# Side-chain changes in a minibinder against ERF1 domain 2

The binder covers an exposed strand of ERF1 domain 2 from Flavobacteriales, along with parts of the neighboring helices. This surface mixes open backbone hydrogen-bonding groups with hydrophobic and charged side chains.

Target sequence: MKSTGIWLDKSRALIVNIENNEETMKIIHSDIDNYNVTANRHIGGAKEIVKDVKYLEREKQQFKSYFKDIVQEINNTDALVIFGPAETYKKFAKELEENHKNISVKIKGKRKTDSMTDNQVIAWVRDFFESK

Starting binder, 93 residues: SELDRLFERLRRVPGVQVILELNRRRGIANFHVATAGEPSAETLALIAELRALAERRGWSFRMEPDEEAVPPPGGTAERIRIRSEDPAELFNN

Predicted complex (target, then binder):
Amino acid sequence: MKSTGIWLDKSRALIVNIENNEETMKIIHSDIDNYNVTANRHIGGAKEIVKDVKYLEREKQQFKSYFKDIVQEINNTDALVIFGPAETYKKFAKELEENHKNISVKIKGKRKTDSMTDNQVIAWVRDFFESK
Amino acid sequence: SELDRLFERLRRVPGVQVILELNRRRGIANFHVATAGEPSAETLALIAELRALAERRGWSFRMEPDEEAVPPPGGTAERIRIRSEDPAELFNN
Repeated sequence: MKSTGIWLDKSRALIVNIENNEETMKIIHSDIDNYNVTANRHIGGAKEIVKDVKYLEREKQQFKSYFKDIVQEINNTDALVIFGPAETYKKFAKELEENHKNISVKIKGKRKTDSMTDNQVIAWVRDFFESK
Repeated sequence: SELDRLFERLRRVPGVQVILELNRRRGIANFHVATAGEPSAETLALIAELRALAERRGWSFRMEPDEEAVPPPGGTAERIRIRSEDPAELFNN
């Protein structure tokens, strides 16, 4: 039995595998740009980033690539939990539900959490599957 | 940490895909490195830096074909395993 927990945000995914009392973590980084949009309020000059259609299309393709990389690493699990601090974990869960039904049927939970250290992520996944 | 910095540099090399796999209890870091075609000079230099880091710290370094991966067409898939007898040293520098 292989149990997998995925903590993710826009920057990286931490994929924790628990099998035969062994715990490993895979780290996959995205290339998705983080920025703040400050349209029509350009006082002081700092961080004056305006999203345009071309930028949004690139971001969409970057999410696609990021999720594809993650899917390739989790296609061999028996149980899956998806969690993270913002909205990216929900987007990933939706991608699985829409386009990877063989994996989505294995989802045991979707949880919003705070930012975590690598050790905290591993412990969280361990606790999730031990309490289940 | 120095491992995290090398990982970040390696993943930014064009034509390189890298996954860092950690076993914290056993003190193992595996770099799963896939390249299209022959590795670039930049890739080889970063692998050499990783080996040098392991030597300075007294960690073991092994590089071998990645049995769990399918190489890209015309390319390679290598697993670089770094192991410390003290797991905390591997992850806390």

The binder's first strand pairs with target Met25 and Ile27, its first helix lies over target Ile27 and His29, and a loop reaches target Glu22, Asn119 and Ile122. All structures and binding effects described here are computed, not measured.

## R26M

R26M is computed to be strongly unfavorable. In the starting design, binder loop residue Arg26 forms a salt bridge with target Glu22; with methionine, the complex cannot be modelled reliably. A neutral side chain cannot replace that charge pairing, which probably helps anchor the loop.

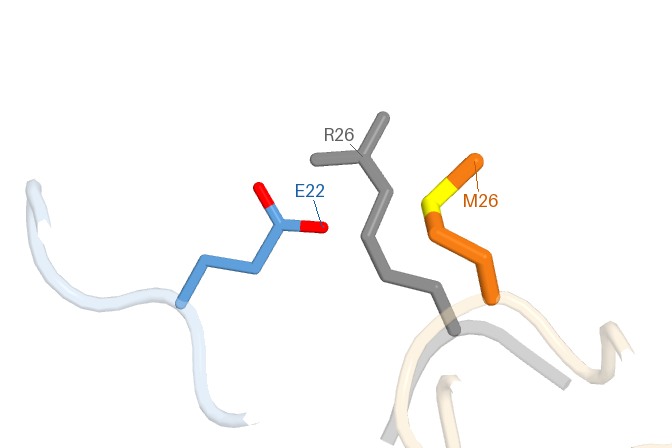
R26M, with the old side chain in gray, the new one in orange and target Glu22 in blue. Throughout, dashed lines are the polar contacts of just the one model drawn; the text counts only contacts that most of the models share.

## R24A

The R24A variant ranks far lower than the start. Arg24, in the same binder loop, hydrogen-bonds to target Asn119 and rests against Ile122. Alanine has neither the polar tip nor the reach, which may be why the binder's placement becomes uncertain.

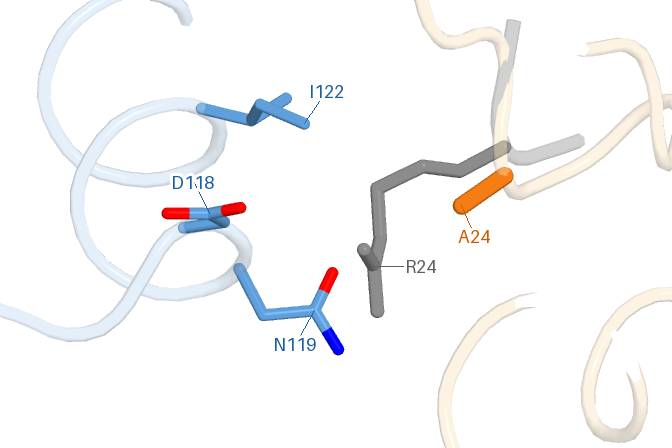
R24A, overlaid on the earlier pose, near target Asp118, Asn119 and Ile122.

## F7H

F7H is predicted to strengthen binding greatly and is carried forward. On the binder's first helix, Phe7 touches target Ile27 and His29, whereas His7 here touches only Ile27. Meanwhile, binder Arg11 gains a hydrogen bond to the backbone of target Ser30 and a salt bridge with Asp31. The smaller, more polar ring may let the helix settle more comfortably.

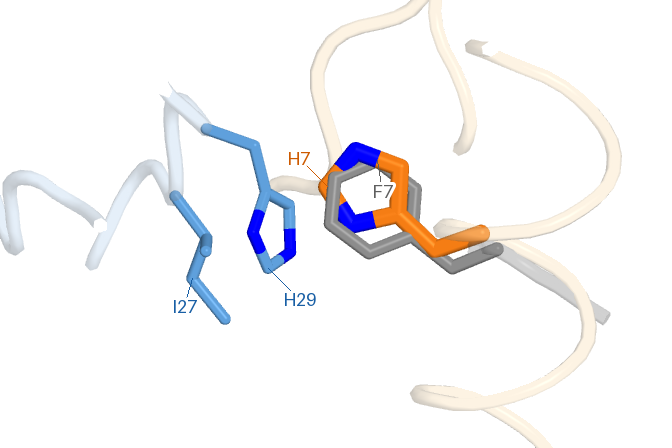
F7H beside target Ile27 and His29.

## N23D

With N23D, the binder ranks far below the best design so far. Its strand residue Asn23 hydrogen-bonds to target Glu22 and contacts Thr24, while the aspartate variant has no dependable binding mode. Aspartate is similar in size but swaps a hydrogen-bond donor for a negative charge, which Glu22 likely repels.

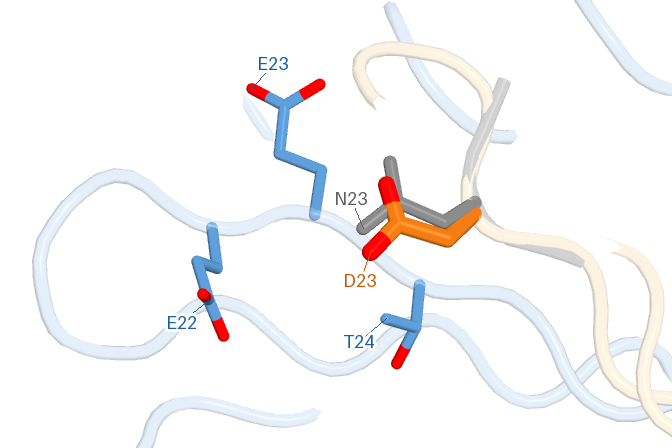
N23D with target Glu22, Glu23 and Thr24.

## L20E

L20E is predicted to weaken binding. Like leucine, glutamate at this binder strand position keeps both a backbone hydrogen bond and side-chain contact with target Ile27. The losses lie on the binder's helix: His7 leaves target Ile27, and Glu8 no longer hydrogen-bonds to target His29. Binder Asp4 also moves away from the like-charged target Asp118. A charge beside Ile27 may unsettle the helix.

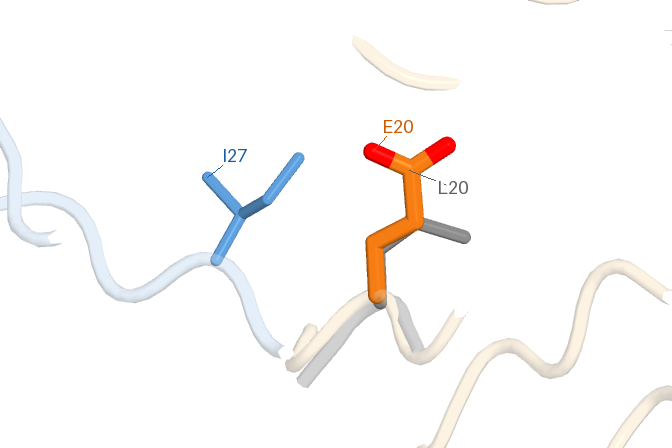
L20E next to target Ile27.

## D4R

D4R ranks higher and joins F7H in the best design so far. On the binder's first helix, Asp4 sits close to the negative charge of target Asp118. Arginine turns that repulsion into a salt bridge and also leans on target Ile27. These gains apparently outweigh its closeness to the positive target Arg12 and the loss of binder Glu8's hydrogen bond to target His29.

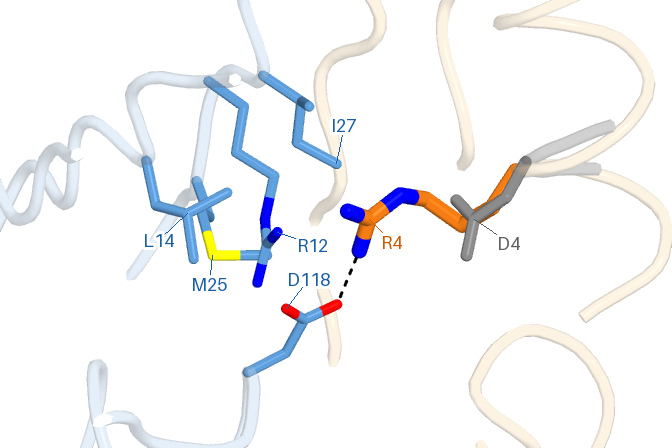
D4R among target Arg12, Leu14, Met25, Ile27 and Asp118.

## L22K

The computed effect of L22K is very unfavorable. Leu22, on the binder's strand, pairs backbones with target Met25 and touches Ile27. Lysine yields no trustworthy complex, perhaps because its charged tip suits these hydrophobic neighbors poorly.

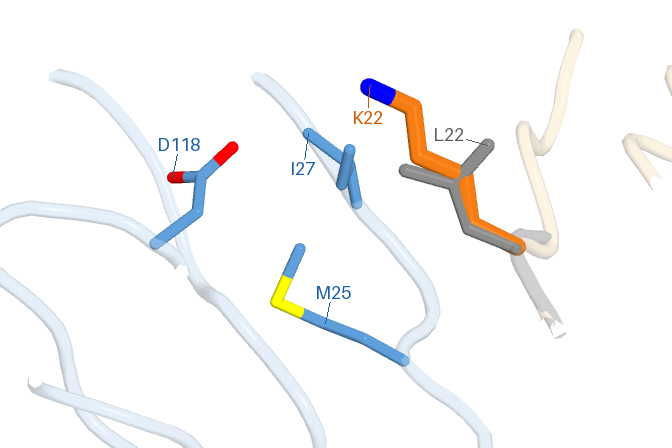
L22K, overlaid on the earlier pose, with target Met25, Ile27 and Asp118.

## L22P

L22P ranks far lower, and the binder can no longer be placed with confidence. Leucine's backbone bond to target Met25 and its contact with Ile27 belong to a regular strand pairing. Proline lacks a backbone amide hydrogen and restricts the chain's shape, so it probably disrupts that pairing.

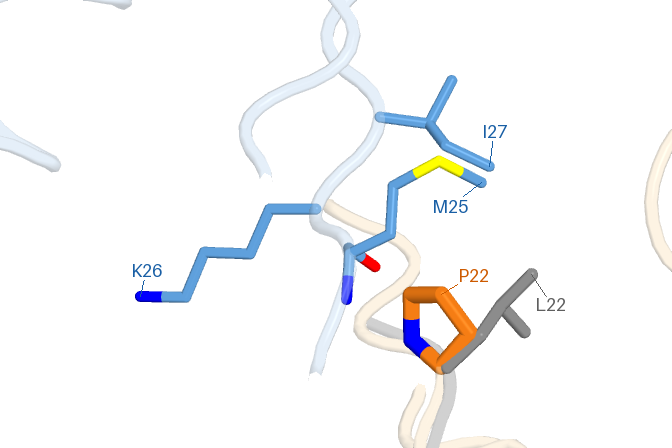
L22P, overlaid on the earlier pose, along target Met25, Lys26 and Ile27.

## R25T

R25T is computed to be unfavorable. Binder loop residue Arg25 hydrogen-bonds to the backbone of target Asn21; threonine instead touches Glu22 and bonds to the Glu23 backbone. Binder Arg24 also gains a backbone bond to target Glu23, and binder Phe91 meets target Asp118 and Ile122. However, binder Leu22 loses target Ile27, and binder Asn23 loses its bond to target Glu22. The new contacts seem not to compensate for the rearrangement and the lost positive charge.

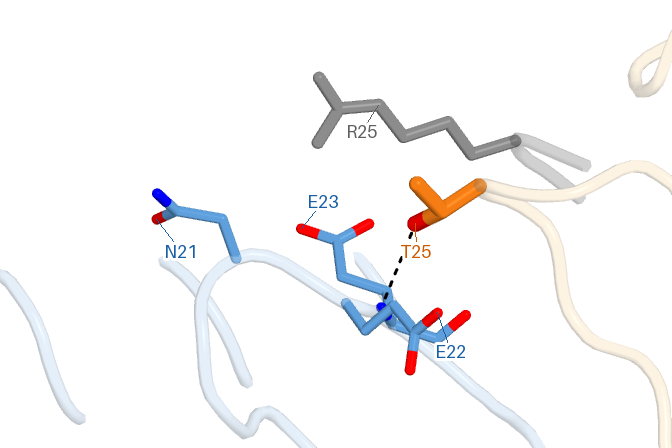
R25T beside target Asn21, Glu22 and Glu23.

## L22M

Binding is predicted to weaken with L22M. Methionine preserves the binder strand's backbone bond to target Met25 and its contact with Ile27, so the contacts do not explain the drop. Leucine's branched, less flexible side chain may simply fit better.

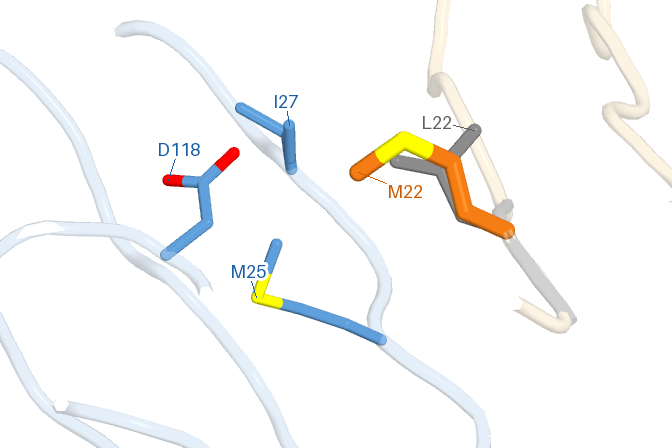
L22M near target Met25, Ile27 and Asp118.

## L20V

L20V ranks far below the best design so far. The binder keeps its backbone bond to target Ile27, but the shorter valine loses leucine's side-chain contact with it. On the binder's helix, Arg4 also parts from target Ile27, and Glu8 from target His29. Reach at position 20 appears to support both strand and helix.

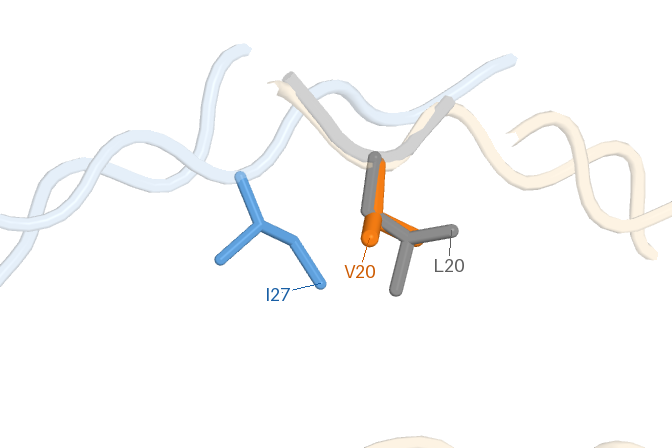
L20V opposite target Ile27.

## I19W

I19W is predicted to weaken binding sharply. Binder strand residue Ile19 nestles against target Lys26, Ile28 and Glu73, whereas tryptophan leaves the docking unresolved. Its broad ring is probably a poor match for the space that isoleucine fills.

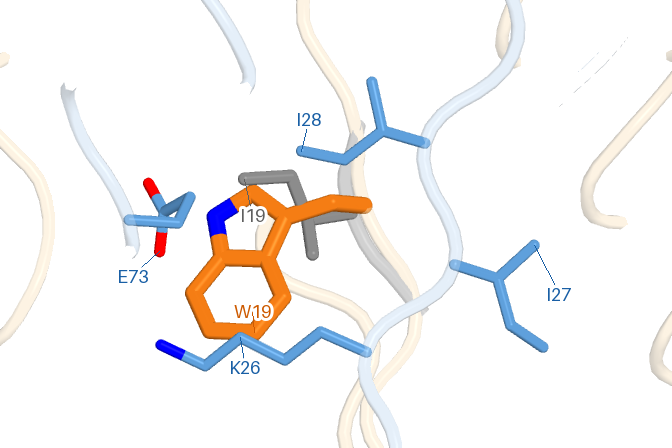
I19W, overlaid on the earlier pose, with target Lys26, Ile27, Ile28 and Glu73.

## R11S

R11S is computed to be favorable and is kept alongside D4R and F7H. Arg11, on the binder's first helix, touches target His29 and hydrogen-bonds to the Ser30 backbone. Serine retains only the His29 contact, and binder Leu22 loses touch with target Ile27. These losses do not account for the gain, though a short side chain may be less costly to hold in place.

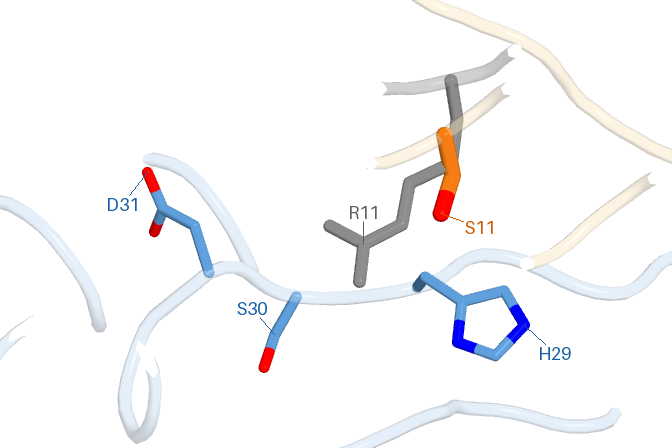
R11S near target His29, Ser30 and Asp31.

## I19L

The I19L mutation ranks far lower. Where the binder's isoleucine meets target Lys26, Ile28 and Glu73, leucine gives no reliable bound arrangement. The two match in size and are both hydrophobic, so shape is the likely issue: isoleucine branches next to the backbone, which also favors a strand.

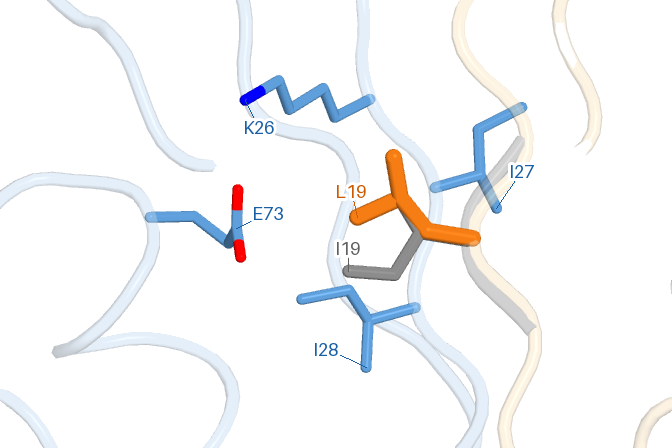
I19L, overlaid on the earlier pose, with target Lys26, Ile27, Ile28 and Glu73.

## L20Y

L20Y is computed to be unfavorable. Tyrosine keeps leucine's backbone bond and side-chain contact with target Ile27, and binder Leu22 gains contact with target Met25. Nothing in these contacts explains the decline, although the larger, polar-tipped ring may fit less neatly.

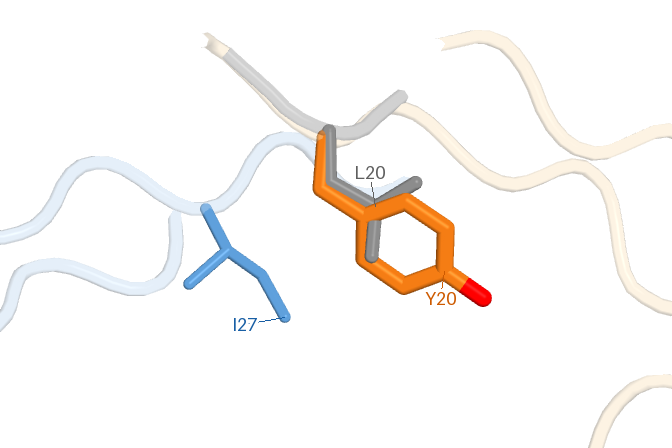
L20Y beside target Ile27.

## E68A

E68A leaves the ranking essentially unchanged and is not carried forward. Neither glutamate nor alanine at this binder loop position makes lasting contact with the target, which is consistent with a neutral result.

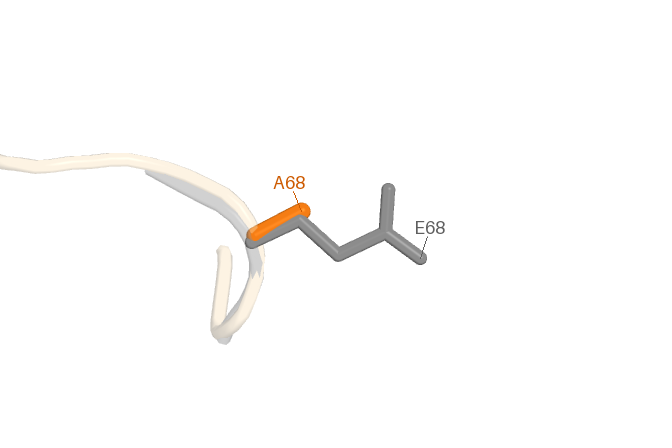
E68A, with no target residue close enough to be drawn.

## H7A

H7A is predicted to weaken binding severely. In the best design so far, binder His7 lies against target Ile27 and His29; with alanine, the model of the complex becomes unreliable. Taken with F7H, this suggests that the helix needs some bulk here, and that histidine supplies it better than phenylalanine.

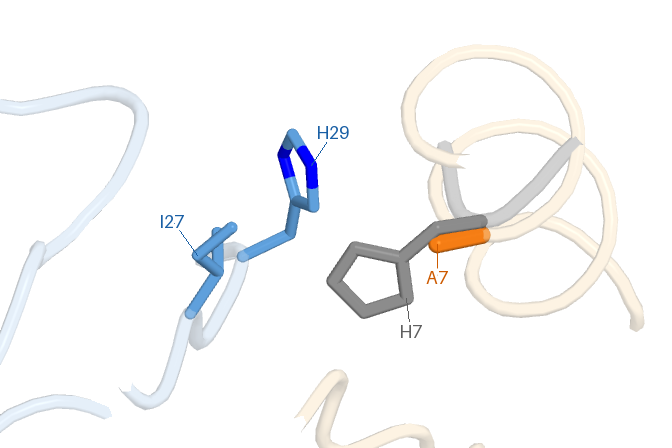
H7A, overlaid on the earlier pose, near target Ile27 and His29.

## The combined design: D4R, F7H and R11S

The best design overall carries these three mutations, all on the first helix. It ranks far higher than the start, and its interface is predicted with confidence.

Final sequence: SELRRLHERLSRVPGVQVILELNRRRGIANFHVATAGEPSAETLALIAELRALAERRGWSFRMEPDEEAVPPPGGTAERIRIRSEDPAELFNN

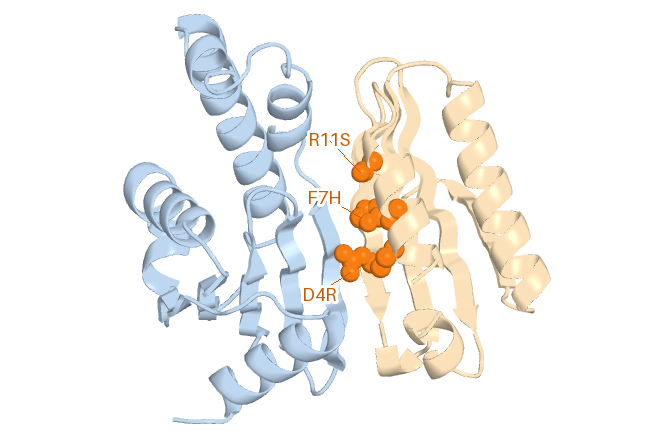
The final complex, with the target in pale blue, the binder in pale orange and side chains that differ from the start as orange spheres.

## What this target wants from a binder

The predictions favor a binder strand that pairs with target Met25 and Ile27 and carries Ile19, Leu20 and Leu22. Hydrophobicity alone is not enough, since even conservative replacements rank lower. Charge at 20 or 22, proline at 22 and aromatic rings at 19 or 20 are also disfavored.

Around target Glu22, the predictions prefer hydrogen-bond donors and positive charge, supplied by binder Asn23, Arg25 and Arg26, while binder Arg24 reaches target Asn119. Adding an acid or removing an arginine here is best avoided.

On the binder's helix, they favor Arg4 opposite target Asp118, His7 rather than phenylalanine or alanine over target Ile27 and His29, and a small serine at position 11 beside target His29.